# Substitutions in a minibinder against YtxJ

The binder covers a surface where helix meets loop on YtxJ, a bacillithiol system redox-active protein from Bacteroidota. One target helix presents nonpolar side chains alongside polar and charged ones, while neighbouring loops contribute serines, a cysteine, a histidine and acidic groups.

Target sequence: MNWNILENLTQLEQIKQESFEKKMLVFKHSTRCIVSKMALKQFEKDFNLDNSITPYFLDLIANRHISNQIAEDYSVEHQSPQIILIENGKAIFNASHSEIDALELANL

Starting binder, 71 residues: SDYERLKRLFVRRLTRSPDFKPSEAEFLFEVYMGKRPGRGRAAYRLARLLFEDLEEEMPEFRRLMRRYRAQ

Predicted starting complex, target first:
């Protein structure tokens, strides 16, 4: 997978604007959590929608403040690990922990 | 019991990070052990990866799983 790295709050406006043309995915990952590590490994293996979804990687150890801003902006409670799918400026899907499944994104 | 000992080891390992809730760790353990249905295939696959990792890295967990499976 080719991740875009989400590490500055200023990127959130760009993500929102781009979501009007293409679905934007945010994967919230904790590098200190074995569950998050295994969920990421499985997600990367299964993800095959690079042409229709732009994936962003958010490191929660370094950037918890960005995760908190996303939770406020899109009304999706922060979880770890978590994916959020954004379309037309709104969160249209989210999944956390054992519910994270890249294969289900094709149905959205 | 060996089941309860395995569960405690699993939960402790998964919750070293405060970002992951003990109740979610218990759910994954129970899904893999066949005591609860998963919510789709992703839960079982994630639990399987976690069990494989713990059996590789934690000799006590591996020993107890071996004993549990032999019963």
């Amino acid at each position: 997978m080719n991740w875009n790295i989400l590490e500055n709050l200023t990127q959130l406006e760009q993500i929102k604007q781009e979501s009007f043309e293409k679905k934007m995915l945010v994967f919230k990952h904790s590098t200190r959590c074995i569950v998050s590590k295994m969920a990421l490994k499985q997600f990367e293996k299964d993800f095959n929608l690079d042409n229709s979804i732009t994936p962003y990687f958010l490191d929660l150890i370094a950037n918890r403040h960005i995760s908190n801003q996303i939770a406020e902006d899109y009304s999706v409670e922060h979880q770890s690990p978590q994916i959020i799918l954004i379309e037309n400026g709104k969160a249209i899907f989210n999944a956390s922990h054992s519910e994270i499944d890249a294969l289900e994104l094709a149905n959205l | 019991s060996d089941y309860e000992r395995l569960k405690r080891l699993f939960v402790r390992r998964l919750t070293r990070s405060p970002d992951f809730k003990p109740s979610e760790a218990e759910f994954l353990f129970e899904v893999y052990m066949g005591k609860r249905p998963g919510r789709g295939r992703a839960a079982y696959r994630l639990a399987r990866l976690l069990f494989e990792d713990l059996e590789e890295e934690m000799p006590e967990f591996r020993r107890l799983m071996r004993r549990y499976r032999a019963q």

All structures and binding effects here are computed rather than measured. Each variant is made from, and compared with, the best design so far, called the reference.

## R45Y

Problem: Is R45Y, in binder helix 3, likely to harm binding?

Solution: Yes, it is predicted to be very harmful. Arg45 lies against target Gln42 and forms a salt bridge with target Asp46. Tyrosine cannot supply that positive charge, which may matter, but the variant cannot be placed reliably on the target, so its contacts are unknown.

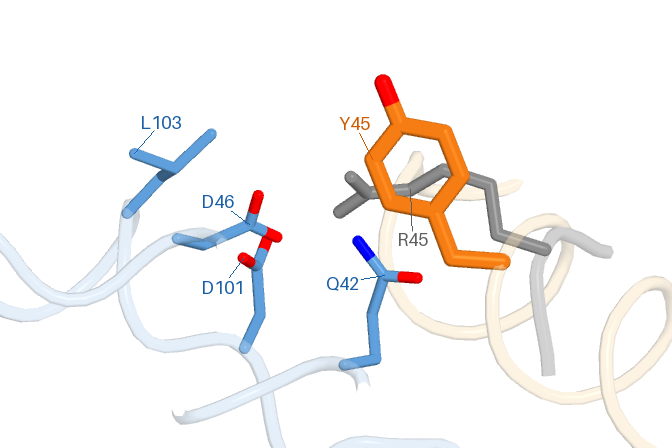
R45Y, with the old side chain gray, the new one orange, and target Gln42, Asp46, Asp101 and Leu103 blue. Only one of the repeated predictions is pictured each time, with dashes for its possible hydrogen bonds; only those that persist from model to model count as bonds in the text.

## R5E

Problem: Is predicted binding lower or higher after R5E, in helix 1?

Solution: Neither; it is essentially the same. Both side chains lack a lasting target contact, which probably explains why the charge reversal is tolerated.

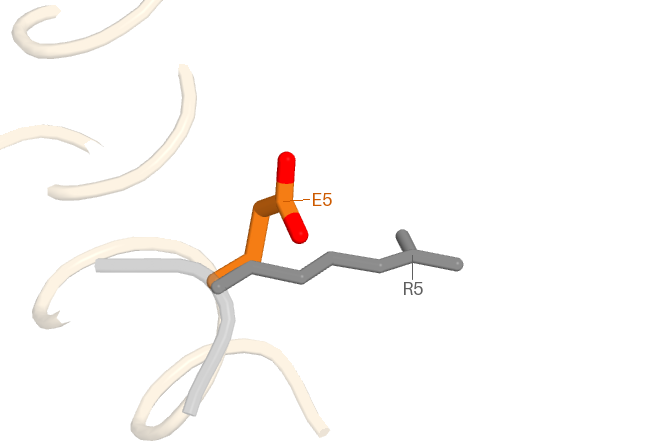
R5E, with no target residue close enough to draw.

## S17D/D53E

Problem: Is S17D/D53E, in a binder loop and helix 3, harmful or helpful?

Solution: Very helpful, by prediction, and it becomes the reference. Ser17 touches target Cys33; Asp17 also reaches target Arg32 and hydrogen-bonds to target Ser30. Glu53, like the shorter aspartate, rests against target Ile34 and Met38. Binder Asp19 loses contact with target Ser80. Because the substitutions arrive together, neither can take the credit alone.

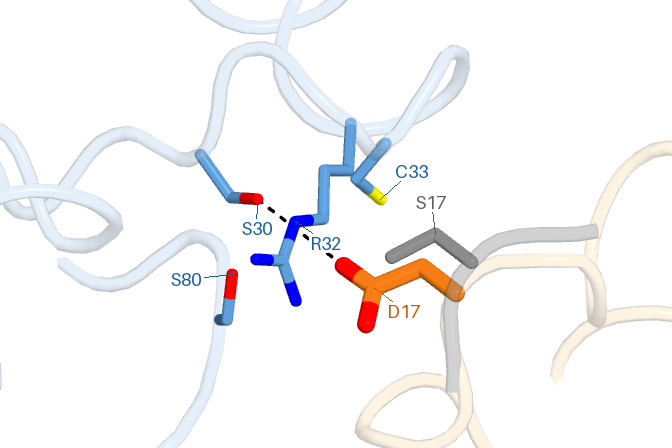
S17D with target Ser30, Arg32, Cys33 and Ser80.

## L46H

Problem: Is L46H, in helix 3, expected to enhance or reduce affinity?

Solution: It is expected to reduce it greatly. Leu46 nestles against target Met38, Ala39 and Ser98. Histidine gives up Met38 and hydrogen-bonds to the backbone of target Ile100, while binder Arg45 trades target Gln42 for a salt bridge with target Asp101. The new polar interactions apparently cannot replace leucine's nonpolar fit.

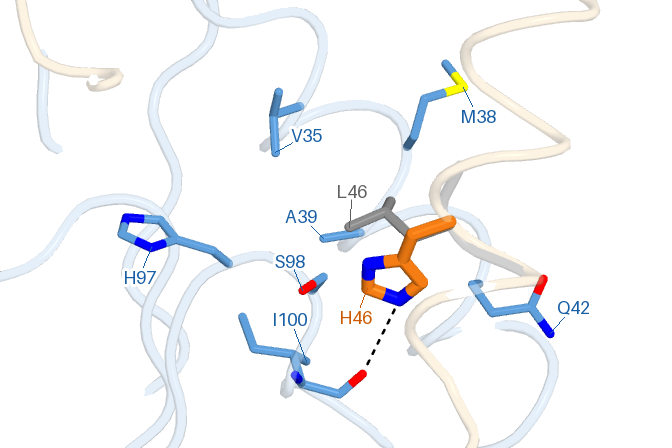
L46H with target residues including Met38, Ala39, Ser98 and Ile100.

## F20I

Problem: With the loop substitution F20I, does the binder become less sticky toward the target?

Solution: No, it is modelled as stickier, and this variant becomes the reference. Phe20 touches target Cys33, Val35 and His97. Isoleucine keeps Cys33 and Val35, and binder Asp19 regains target Ser80. A smaller nonpolar side chain may let the loop settle more comfortably.

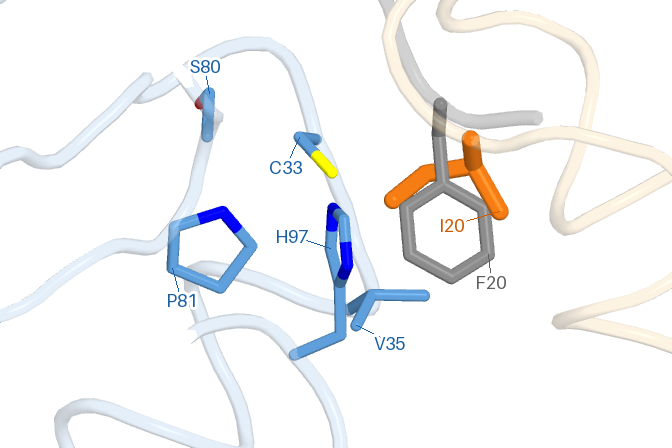
F20I with target Cys33, Val35, Ser80, Pro81 and His97.

## A42S

Problem: Would you keep A42S, in helix 3, or drop it?

Solution: Either way; predicted binding hardly shifts, and the reference stands. Serine retains alanine's contact with target Asp101 and adds a hydrogen bond to the backbone of target Ser98. That bond may only repay the cost of taking a hydroxyl out of water.

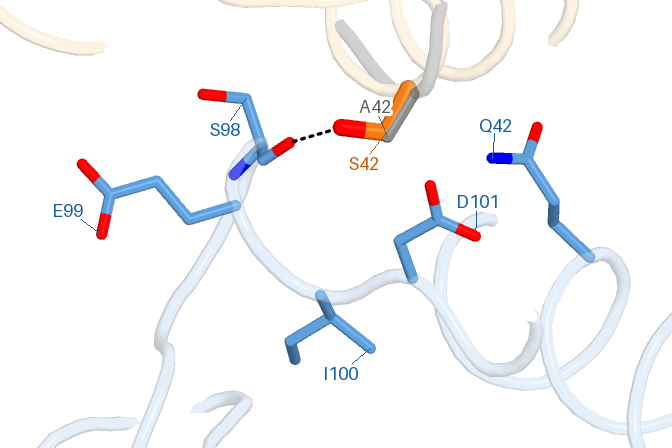
A42S with target Gln42 and Ser98 through Asp101.

## E53V/L64I

Problem: Is E53V/L64I, in helices 3 and 4, likely to harm binding?

Solution: No, it is predicted to be neutral, and is not carried forward. In the current reference, Glu53 touches target Ile34 and Met38 and also forms a salt bridge with target Lys37. Valine keeps only the nonpolar partners, while a backbone hydrogen bond appears between binder Ala42 and target Gln42. Position 64 has no persistent target contact before or after. Losses and gains may cancel.

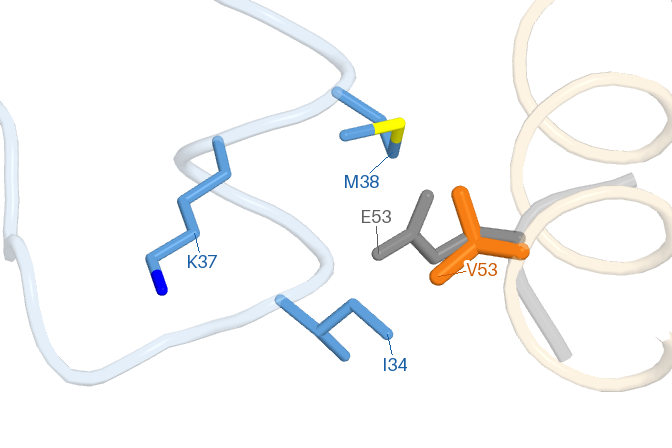
E53V with target Ile34, Lys37 and Met38.

## L14V

Problem: Is predicted binding lower or higher after L14V, in helix 1?

Solution: About the same, so leucine stays. Leu14 sits against target Ile34 and Val35, which the shorter valine only grazes. Binder Asp19 gains a hydrogen bond to target Ser80, possibly offsetting the looser fit.

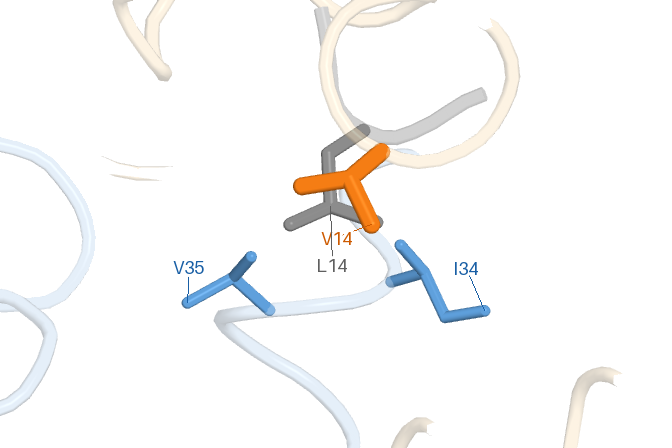
L14V with target Ile34 and Val35.

## I20R

Problem: Is the loop substitution I20R harmful or helpful?

Solution: Harmful, the prediction suggests. Arginine keeps target Val35 and hydrogen-bonds to the backbone of target Ser80, but loses target Cys33. Binder Asp19 and Glu24 also lose target Ser80 and His97, respectively, although binder Leu46 gains a backbone hydrogen bond to target Gln42. A long, charged side chain seems to suit this loop less than a compact nonpolar one.

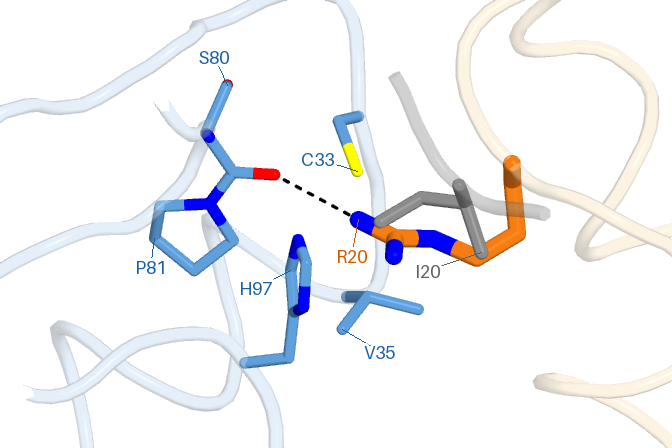
I20R with target Cys33, Val35, Ser80, Pro81 and His97.

## R63E

Problem: Is R63E, in helix 4, expected to enhance or reduce affinity?

Solution: It is expected to do neither, and the reference stands. As at position 5, the charge reverses where neither side chain steadily engages the target.

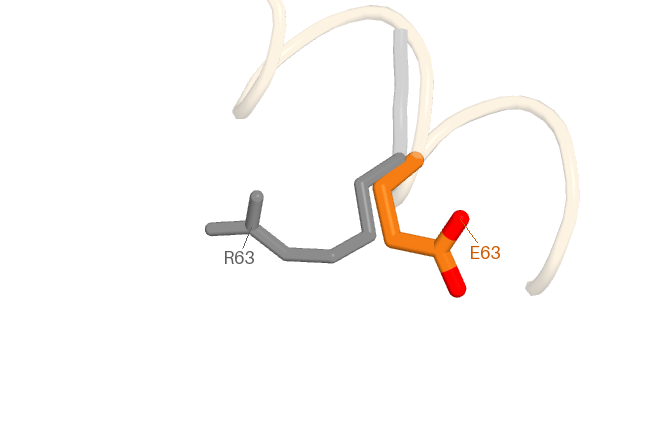
R63E, with no target residue near enough to show.

## D17S

Problem: With D17S, which restores the loop's original serine, does the binder become less sticky?

Solution: No, it is predicted to be stickier, and this becomes the reference. Going into this substitution, Asp17 touches only target Cys33, without its earlier bond to target Ser30. Serine does the same, so the contacts do not explain the gain. The result hints that D53E drove the earlier improvement, though the loop has since changed at position 20.

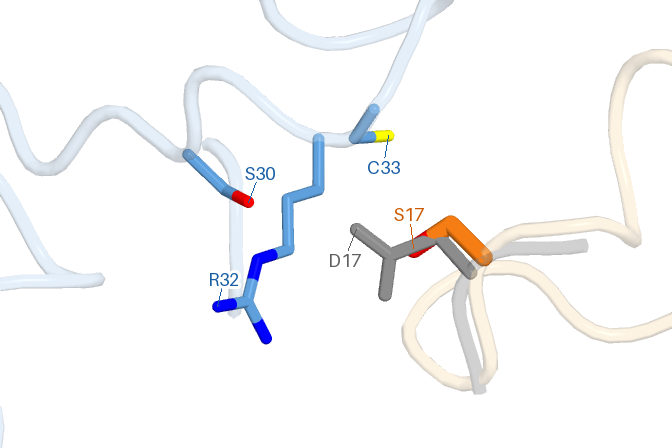
D17S with target Ser30, Arg32 and Cys33.

## L50F

Problem: Would you keep L50F, in helix 3, or drop it?

Solution: Drop it; predicted binding suffers badly. Leu50 fits against target Ile34, Val35 and Met38. Phenylalanine is also nonpolar, but its rigid ring may be too bulky. No trustworthy arrangement of the complex emerges to confirm this.

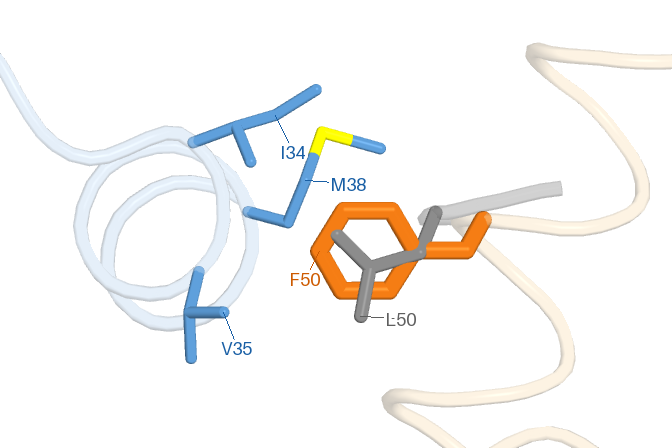
L50F with target Ile34, Val35 and Met38.

## R41L

Problem: Is R41L, in helix 3, likely to harm binding?

Solution: No, it is computed to be neutral, and arginine stays. Although this helix lines the interface, neither side chain at position 41 holds a stable target contact.

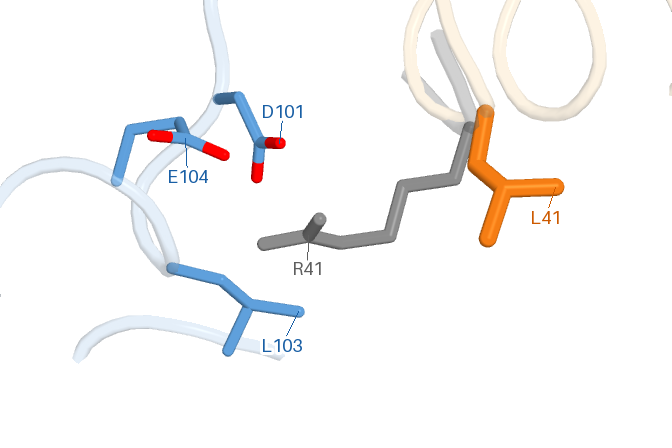
R41L with target Asp101, Leu103 and Glu104.

## L49Y

Problem: Is predicted binding lower or higher after L49Y, in helix 3?

Solution: Lower. Tyrosine preserves leucine's contacts with target Met38 and Gln42 and adds a hydrogen bond to target Lys45, while binder Leu46 gains a backbone hydrogen bond to target Gln42. These contacts do not explain the decline; perhaps the larger ring fits less well.

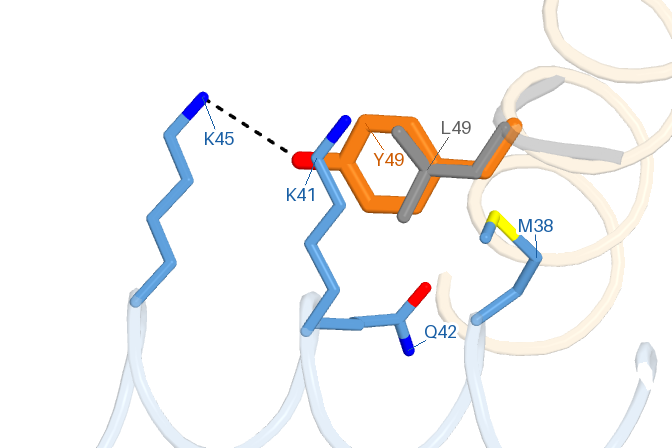
L49Y with target Met38, Lys41, Gln42 and Lys45.

## E53I

Problem: Is E53I, in helix 3, harmful or helpful?

Solution: Harmful, by prediction. Isoleucine retains target Ile34 and Met38 but loses the salt bridge to target Lys37. That cannot be the whole explanation, since the neutral E53V/L64I variant loses it too. Side-chain shape or that variant's other changes may account for the difference.

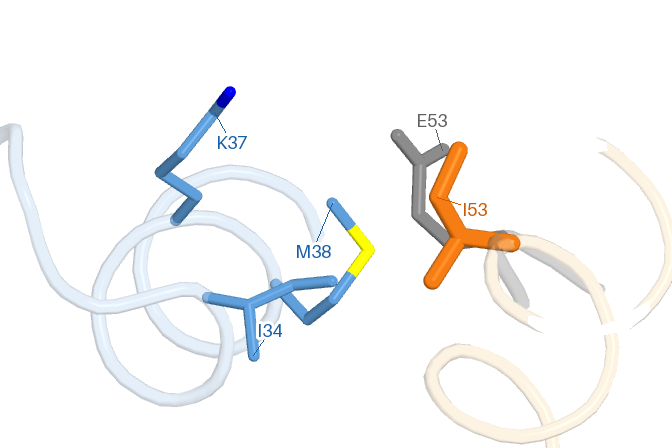
E53I with target Ile34, Lys37 and Met38.

## E24Y/R45L

Problem: Is E24Y/R45L, in helices 2 and 3, expected to enhance or reduce affinity?

Solution: It is expected to reduce it. Tyr24 still touches target His97 but replaces glutamate's hydrogen bond there with bonds to target Ser98. Leu45 keeps target Gln42 and loses the salt bridge to target Asp46, which pairs with binder Arg41 instead. Losing Arg45 is a plausible cause, consistent with R45Y, but the two substitutions cannot be separated.

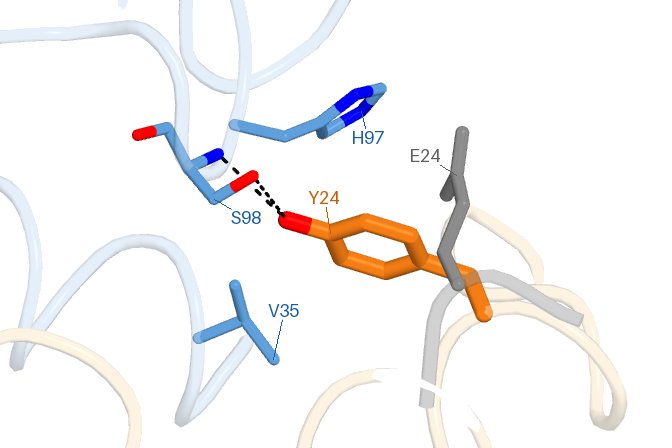
E24Y with target Val35, His97 and Ser98.

## What this target wants

The best design is the reference reached with D17S. It differs from the start by F20I/D53E and is predicted to bind far better, with a confidently modelled interface.

Final sequence: SDYERLKRLFVRRLTRSPDIKPSEAEFLFEVYMGKRPGRGRAAYRLARLLFEELEEEMPEFRRLMRRYRAQ

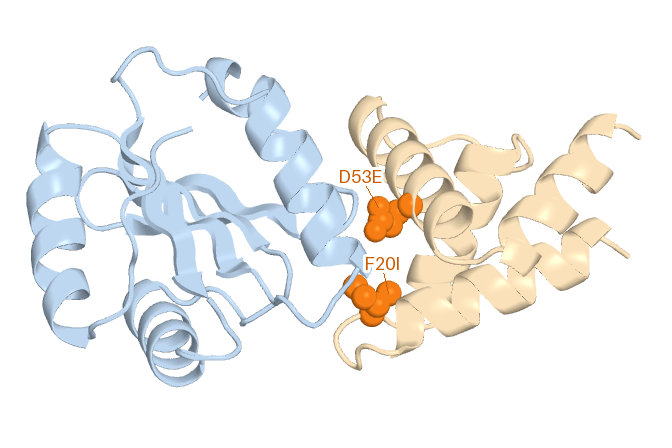
The final complex, with the target pale blue, the binder pale orange, and side chains that differ from the start as orange spheres.

The predictions favor leucines at binder positions 46, 49 and 50, covering the nonpolar patch around target Met38. At position 20 they favor compact, nonpolar isoleucine against target Cys33 and Val35, and alongside it serine over aspartate at 17. Position 14 accepts leucine or valine.

Around this core, they favor Arg45 opposite target Asp46 and, less conclusively, Glu53 opposite target Lys37. Binder Asp19, Glu24 and Arg39 meet target Ser80, His97 and Glu99, respectively, but their individual contributions are untested. Positions 5, 41, 42 and 63 tolerate the substitutions tried.

The predictions argue against aromatic rings at 45, 46, 49 and 50, and against arginine at 20. On this surface, they favor preserving the nonpolar fit over adding hydrogen bonds.